# Fitting a nanobody to a helical face of histone H1

The nanobody covers a helical surface of histone H1 from Actinomycetota, where acidic side chains and arginines lie among small hydrophobic patches. Every statement about binding here rests on computed structures and outcomes, not on experiments.

Target sequence: MTGRADEIVERLSVISDEIADLAIDSIREALRSGATARPAAEKRLTQARRAVEKAVDLLRGVEDEAANNG

Starting nanobody: QVQLQESGGGLVQAGGSLRLSCAASEHPRSIKVLGWFRQAPGKEREFVAAIRWFSGNTYYADSVKGRFTISRDNAKRTQYLQMSSLKPEDTAVYYCAAGGPADFEYNPDEVAYWGQGTQVTVSS

Modelled complex:
Amino acid sequence: MTGRADEIVERLSVISDEIADLAIDSIREALRSGATARPAAEKRLTQARRAVEKAVDLLRGVEDEAANNG
Amino acid sequence: QVQLQESGGGLVQAGGSLRLSCAASEHPRSIKVLGWFRQAPGKEREFVAAIRWFSGNTYYADSVKGRFTISRDNAKRTQYLQMSSLKPEDTAVYYCAAGGPADFEYNPDEVAYWGQGTQVTVSS
């Protein structure tokens, strides 16, 4: 039985990948402009991606508990 | 643990094509990025290509862009590198890689698992 939590985990995992792509884009833009330091935008995007990954982990914990009880 | 096994390397004439495969023994949830690196004699290992597991977005080093295509088959836990228009400069040992969640191009330390390597030799 595929639950709504599984669907949400999948959508969040794709979003996490897309945020990682935005972080790459910020690095590429910084390199094109001659920067030598990690851009502030990249740092914020990485923090956002990590927050999404934590949400995924928590949702998988809910699924694991449901599977053990079922 | 995760074991990565490359296949498909060999000798090919310039202008030719090869398809590399890399099968994984398992796929832990921490693996978000699959990719390939290569190392020519006397050079450092360099990024070639990567694909994100969930989105499927692909990335290529400038030197291979337009000639190489990375793909994956999630059901088989296998990634592929299609190499076309091969040049003698592509001669190297090719390593498959798995890891993430950051990219492999600017963050190669994100690789968690390496294959043993497969030789690709492009003769002129």

Numbering runs sequentially along each chain, without an antibody scheme. All replacements are in the nanobody, and each variant is compared with the parent sequence, meaning the best design so far.

## 1. R29->Y

What happens when tyrosine replaces this CDR1 arginine?

Prediction: The variant scores above the starting design and becomes the parent sequence. R29 forms a salt bridge with target D64 but lies against target R60, another positive charge. Y29 gives up the bridge, keeps the R60 contact, packs against target V56 and S13, and hydrogen-bonds to S13. Both the added contacts and the relief of repulsion probably help.

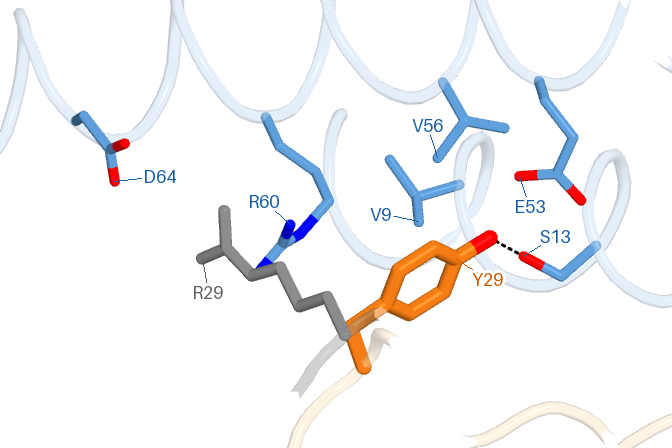
R29->Y near target S13, V56, R60 and D64, with the old side chain gray, the new one orange and target residues blue. Each close-up shows one of several predicted models, with close polar atoms joined by dashes; the discussion ignores those that don't recur across predictions.

## 2. Y29->G and D103->E

How does glycine in CDR1 fare alongside a longer acid in CDR3?

Prediction: The pair ranks far lower and is dropped. In the parent sequence, Y29 touches target S13, V56 and R60, while D103 meets target I24. The variant cannot be placed reliably on the target, so its contacts are unknown. Losing the ring is a plausible cause, but the two effects cannot be separated.

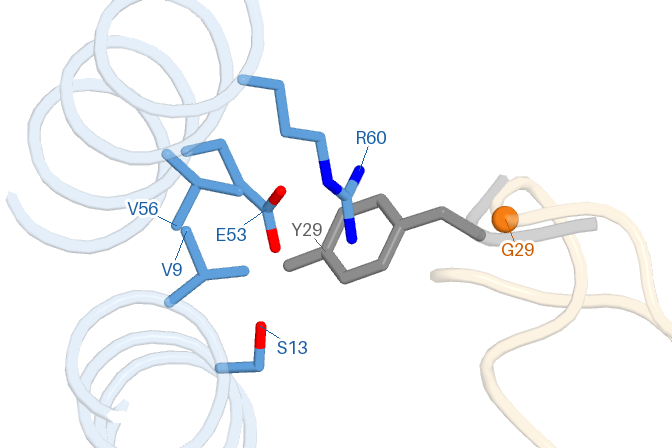
Y29->G beside target S13, V56 and R60.

## 3. K32->R

Does it matter which positive side chain occupies this CDR1 position?

Prediction: Arginine outperforms lysine in silico by a wide margin and is carried forward. K32 makes a salt bridge with target E53. R32 keeps it, adds another with target D17, and hydrogen-bonds to the backbone of target S13. Its broad guanidinium group donates hydrogen bonds in several directions, which likely lets it tie these sites together.

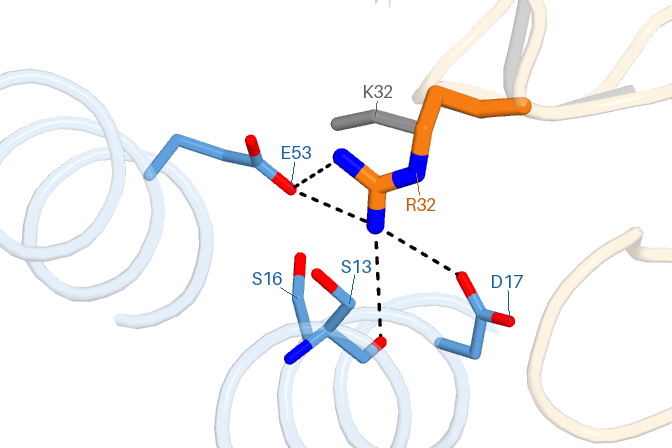
K32->R among target S13, D17 and E53.

## 4. F54->Y

What does a hydroxyl on this CDR2 ring do?

Prediction: It is tolerated, with no clear change, and the parent sequence keeps F54. Either ring rests against target E10, S13 and V14. The hydroxyl finds no new partner, suggesting that the ring does the work.

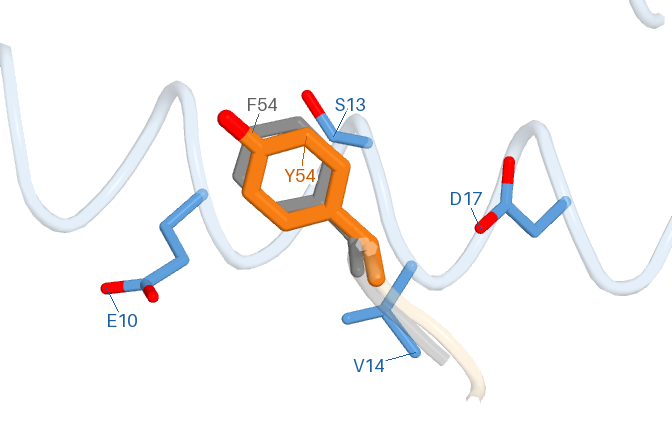
F54->Y beside target E10, S13 and V14.

## 5. P101->M

How does flexible methionine compare with proline in CDR3?

Prediction: The two rank about level, so P101 stays. Proline contacts target E53, while methionine also packs against target R49 and forms a backbone hydrogen bond with it. However, nanobody R32 and R52 now sit near the positive R49, which may cancel the gain.

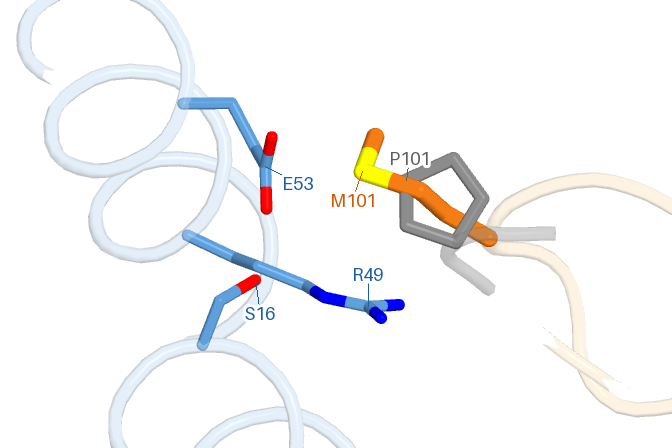
P101->M near target R49 and E53.

## 6. Y59->E

What follows when an acid replaces this CDR2 tyrosine?

Prediction: The variant scores about the same and is not adopted. Y59 hydrogen-bonds to target D21 and lies against D21 and I24. E59 exchanges those contacts for a salt bridge with target R28, apparently an even trade.

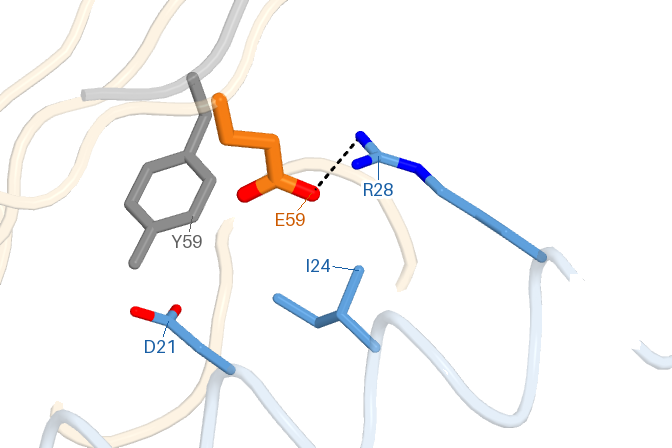
Y59->E with target D21, I24 and R28.

## 7. N57->Q and D103->Y

What is the effect of enlarging side chains in both CDR2 and CDR3?

Prediction: The combination is predicted to be severely damaging, and the parent sequence stands. Q57 still touches target D21 but lacks the hydrogen bond that N57 makes. Y103 contacts target I24, as aspartate does. The lost bond, the lost charge or the added bulk could each contribute.

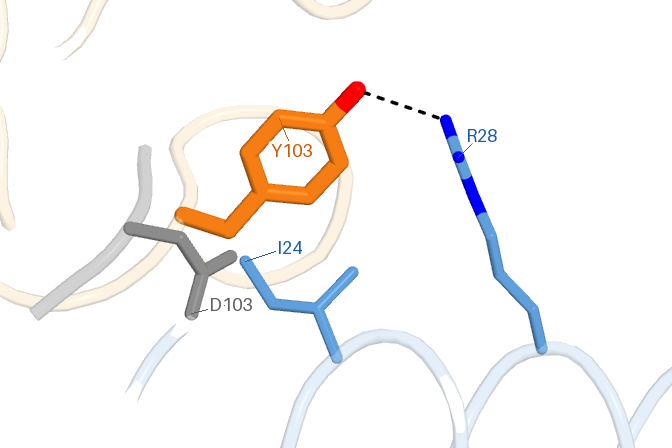
D103->Y beside target I24 and R28.

## 8. Y29->W

How does a larger aromatic ring do at position 29?

Prediction: Tryptophan ranks lower, so tyrosine remains. W29 retains packing with target V56 and R60 and reaches target V9, but loses the hydrogen bond to target S13. Elsewhere, nanobody Y60 gains a backbone hydrogen bond to target R28. The new contacts seem not to make up for the lost bond.

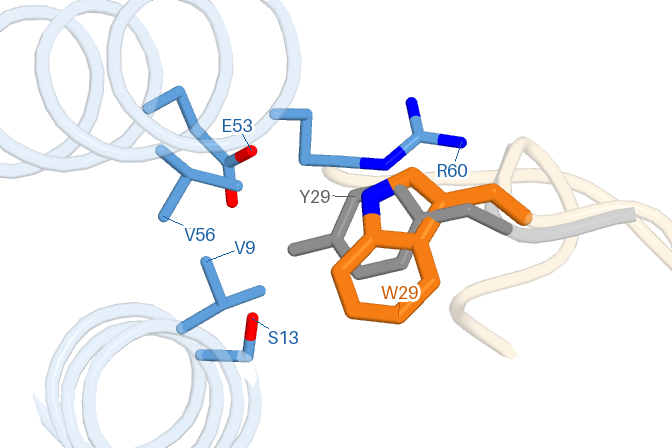
Y29->W among target V9, S13, V56 and R60.

## 9. S55->A

What happens when this CDR2 serine loses its hydroxyl?

Prediction: Alanine is predicted to be tolerated, without a clear gain, and the parent sequence is unchanged. Both residues touch target D17 and form a backbone hydrogen bond with it, so the hydroxyl appears dispensable. Nanobody R52 loses its salt bridge to target D21, at no evident net cost.

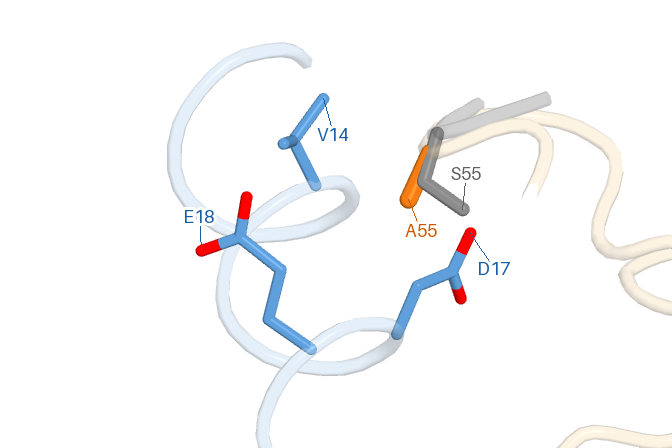
S55->A near target V14, D17 and E18.

## 10. Y29->L and R52->N

How do leucine in CDR1 and asparagine in CDR2 perform together?

Prediction: They score far below the parent sequence and are discarded. The replacements remove the tyrosine that meets target S13, V56 and R60, and the arginine that lies on target D17 and pairs with D21. No dependable model of the complex emerges, and neither replacement can be blamed alone.

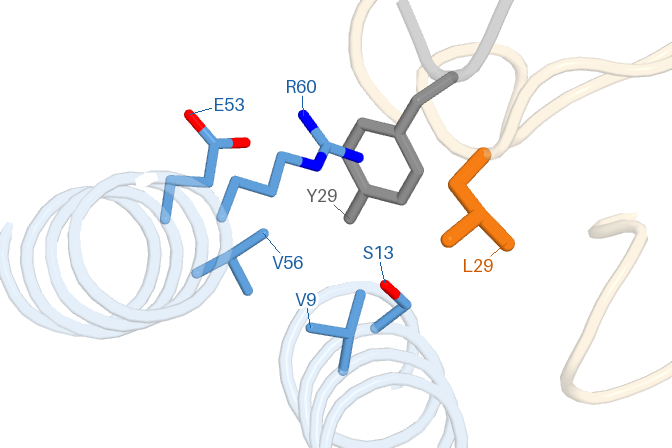
Y29->L beside target S13, V56 and R60.

## 11. S55->R

What does arginine do at position 55, near the target's acidic residues?

Prediction: It underperforms heavily in silico and is not kept. R55 forms a salt bridge with target D21 and touches E18, while nanobody R52 gains packing against D21. Position 55, however, loses its backbone hydrogen bond and packing with target D17. Serine and alanine both preserve these, suggesting that a close fit matters more here than an extra charge pair.

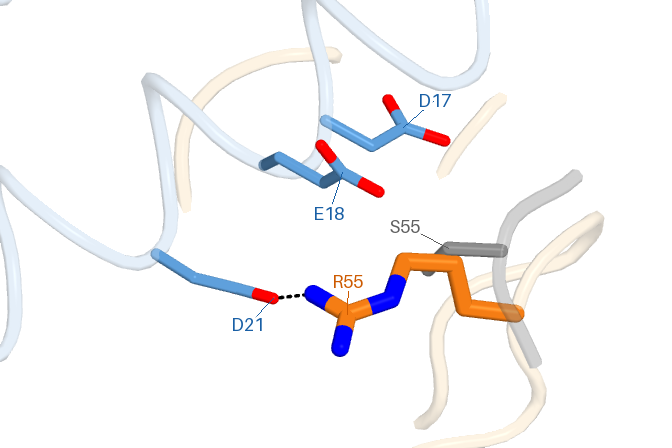
S55->R with target D17, E18 and D21.

## 12. D103->N

How does a neutral amide compare with this CDR3 acid?

Prediction: Asparagine scores below aspartate, which stays. Both contact target I24, although nanobody P101 loses its contact with target E53. The charge may help position the loop, but the contacts at position 103 do not explain the decline.

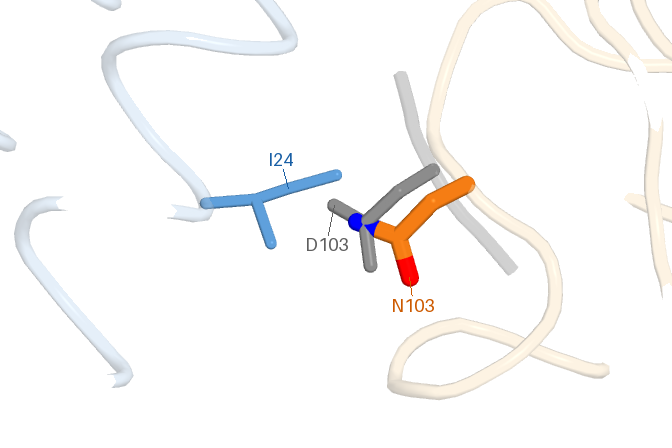
D103->N beside target I24.

## 13. Y29->H and D103->N

What if histidine at position 29 accompanies that same amide?

Prediction: The variant ranks far lower than the parent sequence and is set aside. H29 keeps the hydrogen bond to target S13 and the contact with R60, but misses V56. N103 still meets target I24, while nanobody P101 and Y106 lose their packing with target E53 and R28, respectively. Because D103->N alone costs less, histidine probably adds to the damage.

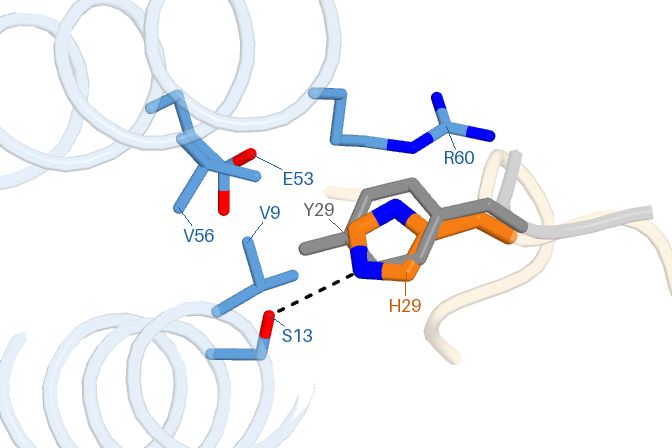
Y29->H near target S13, V56 and R60.

## 14. Y29->R

How does the original arginine fare now that R32 is present?

Prediction: The reversal is predicted to be damaging, so Y29 is retained. R29 hydrogen-bonds to target S13 and forms a salt bridge with E53, but lacks the V56 contact and again lies against the positive R60. Nanobody P101 shifts from target E53 to R49, and nanobody R52 gains contact with target A20. Repulsion and lost packing plausibly outweigh the new bridge.

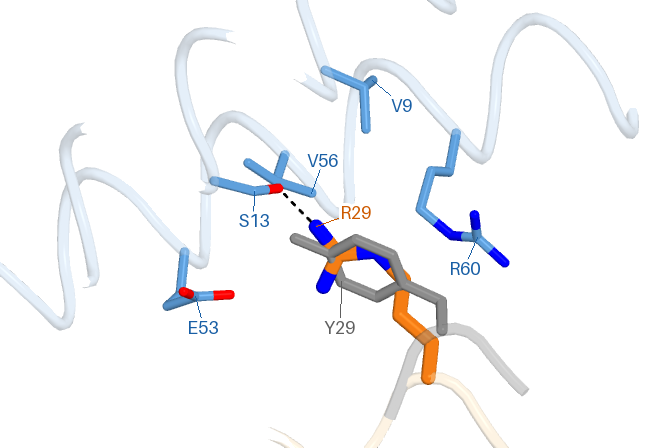
Y29->R among target S13, E53, V56 and R60.

## 15. S55->A and N57->S

What comes of shrinking two nearby CDR2 side chains?

Prediction: The pair is predicted to be advantageous, and both replacements enter the parent sequence. A55 preserves the packing and backbone hydrogen bond with target D17, and S57 hydrogen-bonds to target D21 as N57 does. Since S55->A alone changes little, the gain likely comes from N57->S or from the combination. The unchanged contacts do not reveal why.

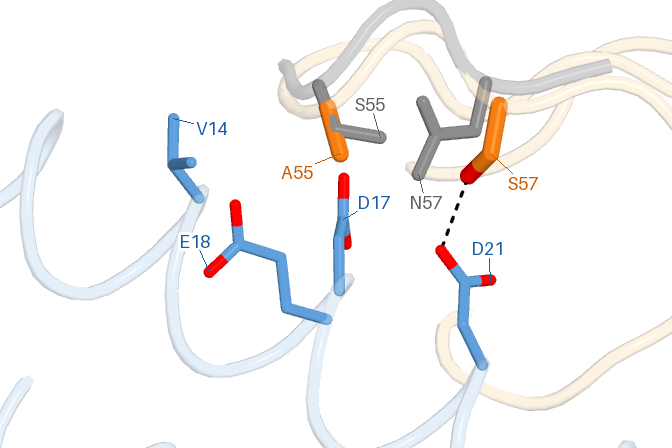
S55->A and N57->S near target D17, E18 and D21.

## 16. F54->R and P101->R

What results from adding an arginine to both CDR2 and CDR3?

Prediction: This variant scores far below the parent sequence, which stays in place. F54 ordinarily covers target E10, S13 and V14 and makes a backbone hydrogen bond to D17, while P101 meets target E53. With both replaced, the modelled placement is too uncertain to interpret. Lost aromatic packing and crowded positive charge are possible causes.

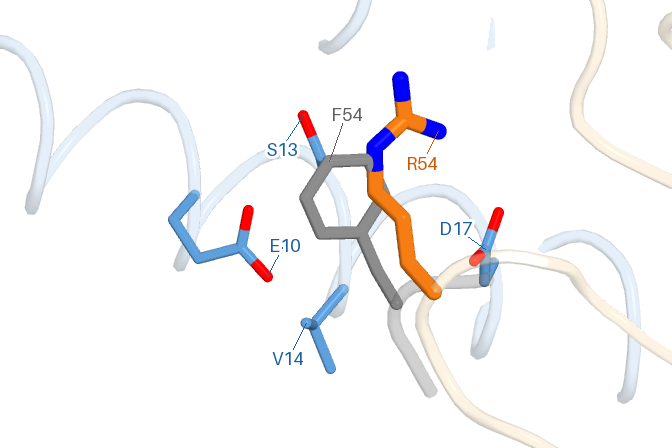
F54->R beside target E10, S13, V14 and D17.

## What this target wants from a binder

The best design is variant 15, which carries R29->Y, K32->R, S55->A and N57->S. It ranks far higher than the starting nanobody, and its interface is predicted with confidence.

Final sequence: QVQLQESGGGLVQAGGSLRLSCAASEHPYSIRVLGWFRQAPGKEREFVAAIRWFAGSTYYADSVKGRFTISRDNAKRTQYLQMSSLKPEDTAVYYCAAGGPADFEYNPDEVAYWGQGTQVTVSS

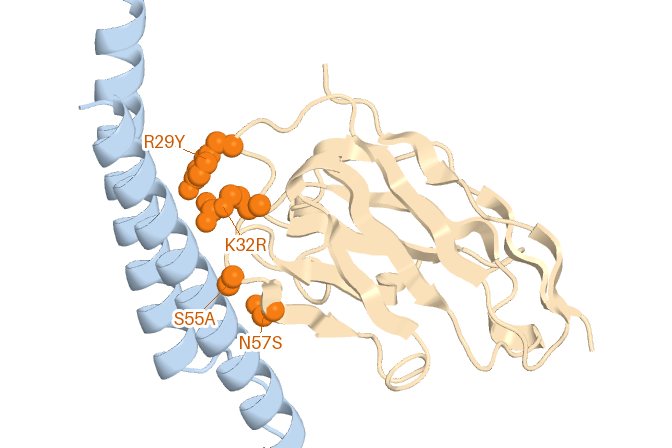
The whole final complex, with the target pale blue, the nanobody pale orange and side chains that differ from the start as orange spheres.

In CDR1, the predictions favor tyrosine at position 29, the only residue tried that is modelled to both hydrogen-bond to target S13 and pack against V56 and R60. They strongly favor arginine at position 32, linking target D17, E53 and the S13 backbone.

In CDR2, they favor an aromatic ring at position 54 over target E10, S13 and V14, a small residue at 55 against target D17, and a short hydrogen-bonding residue at 57 facing target D21. Nanobody R52 and Y59 also engage D21, although glutamate is tolerated at 59.

In CDR3, aspartate is preferred at position 103 beside target I24, and position 101 accepts proline or methionine. Nanobody E105 pairs with target R28, and Y106 covers target I27, R28 and L31, but no variant tests either position.

The predictions argue against tryptophan or arginine at 29, arginine at 55 and asparagine at 103. They also disfavor the paired replacements that remove the ring at 29 or 54. On this surface, a new salt bridge is not expected to help when it displaces existing packing or a hydrogen bond.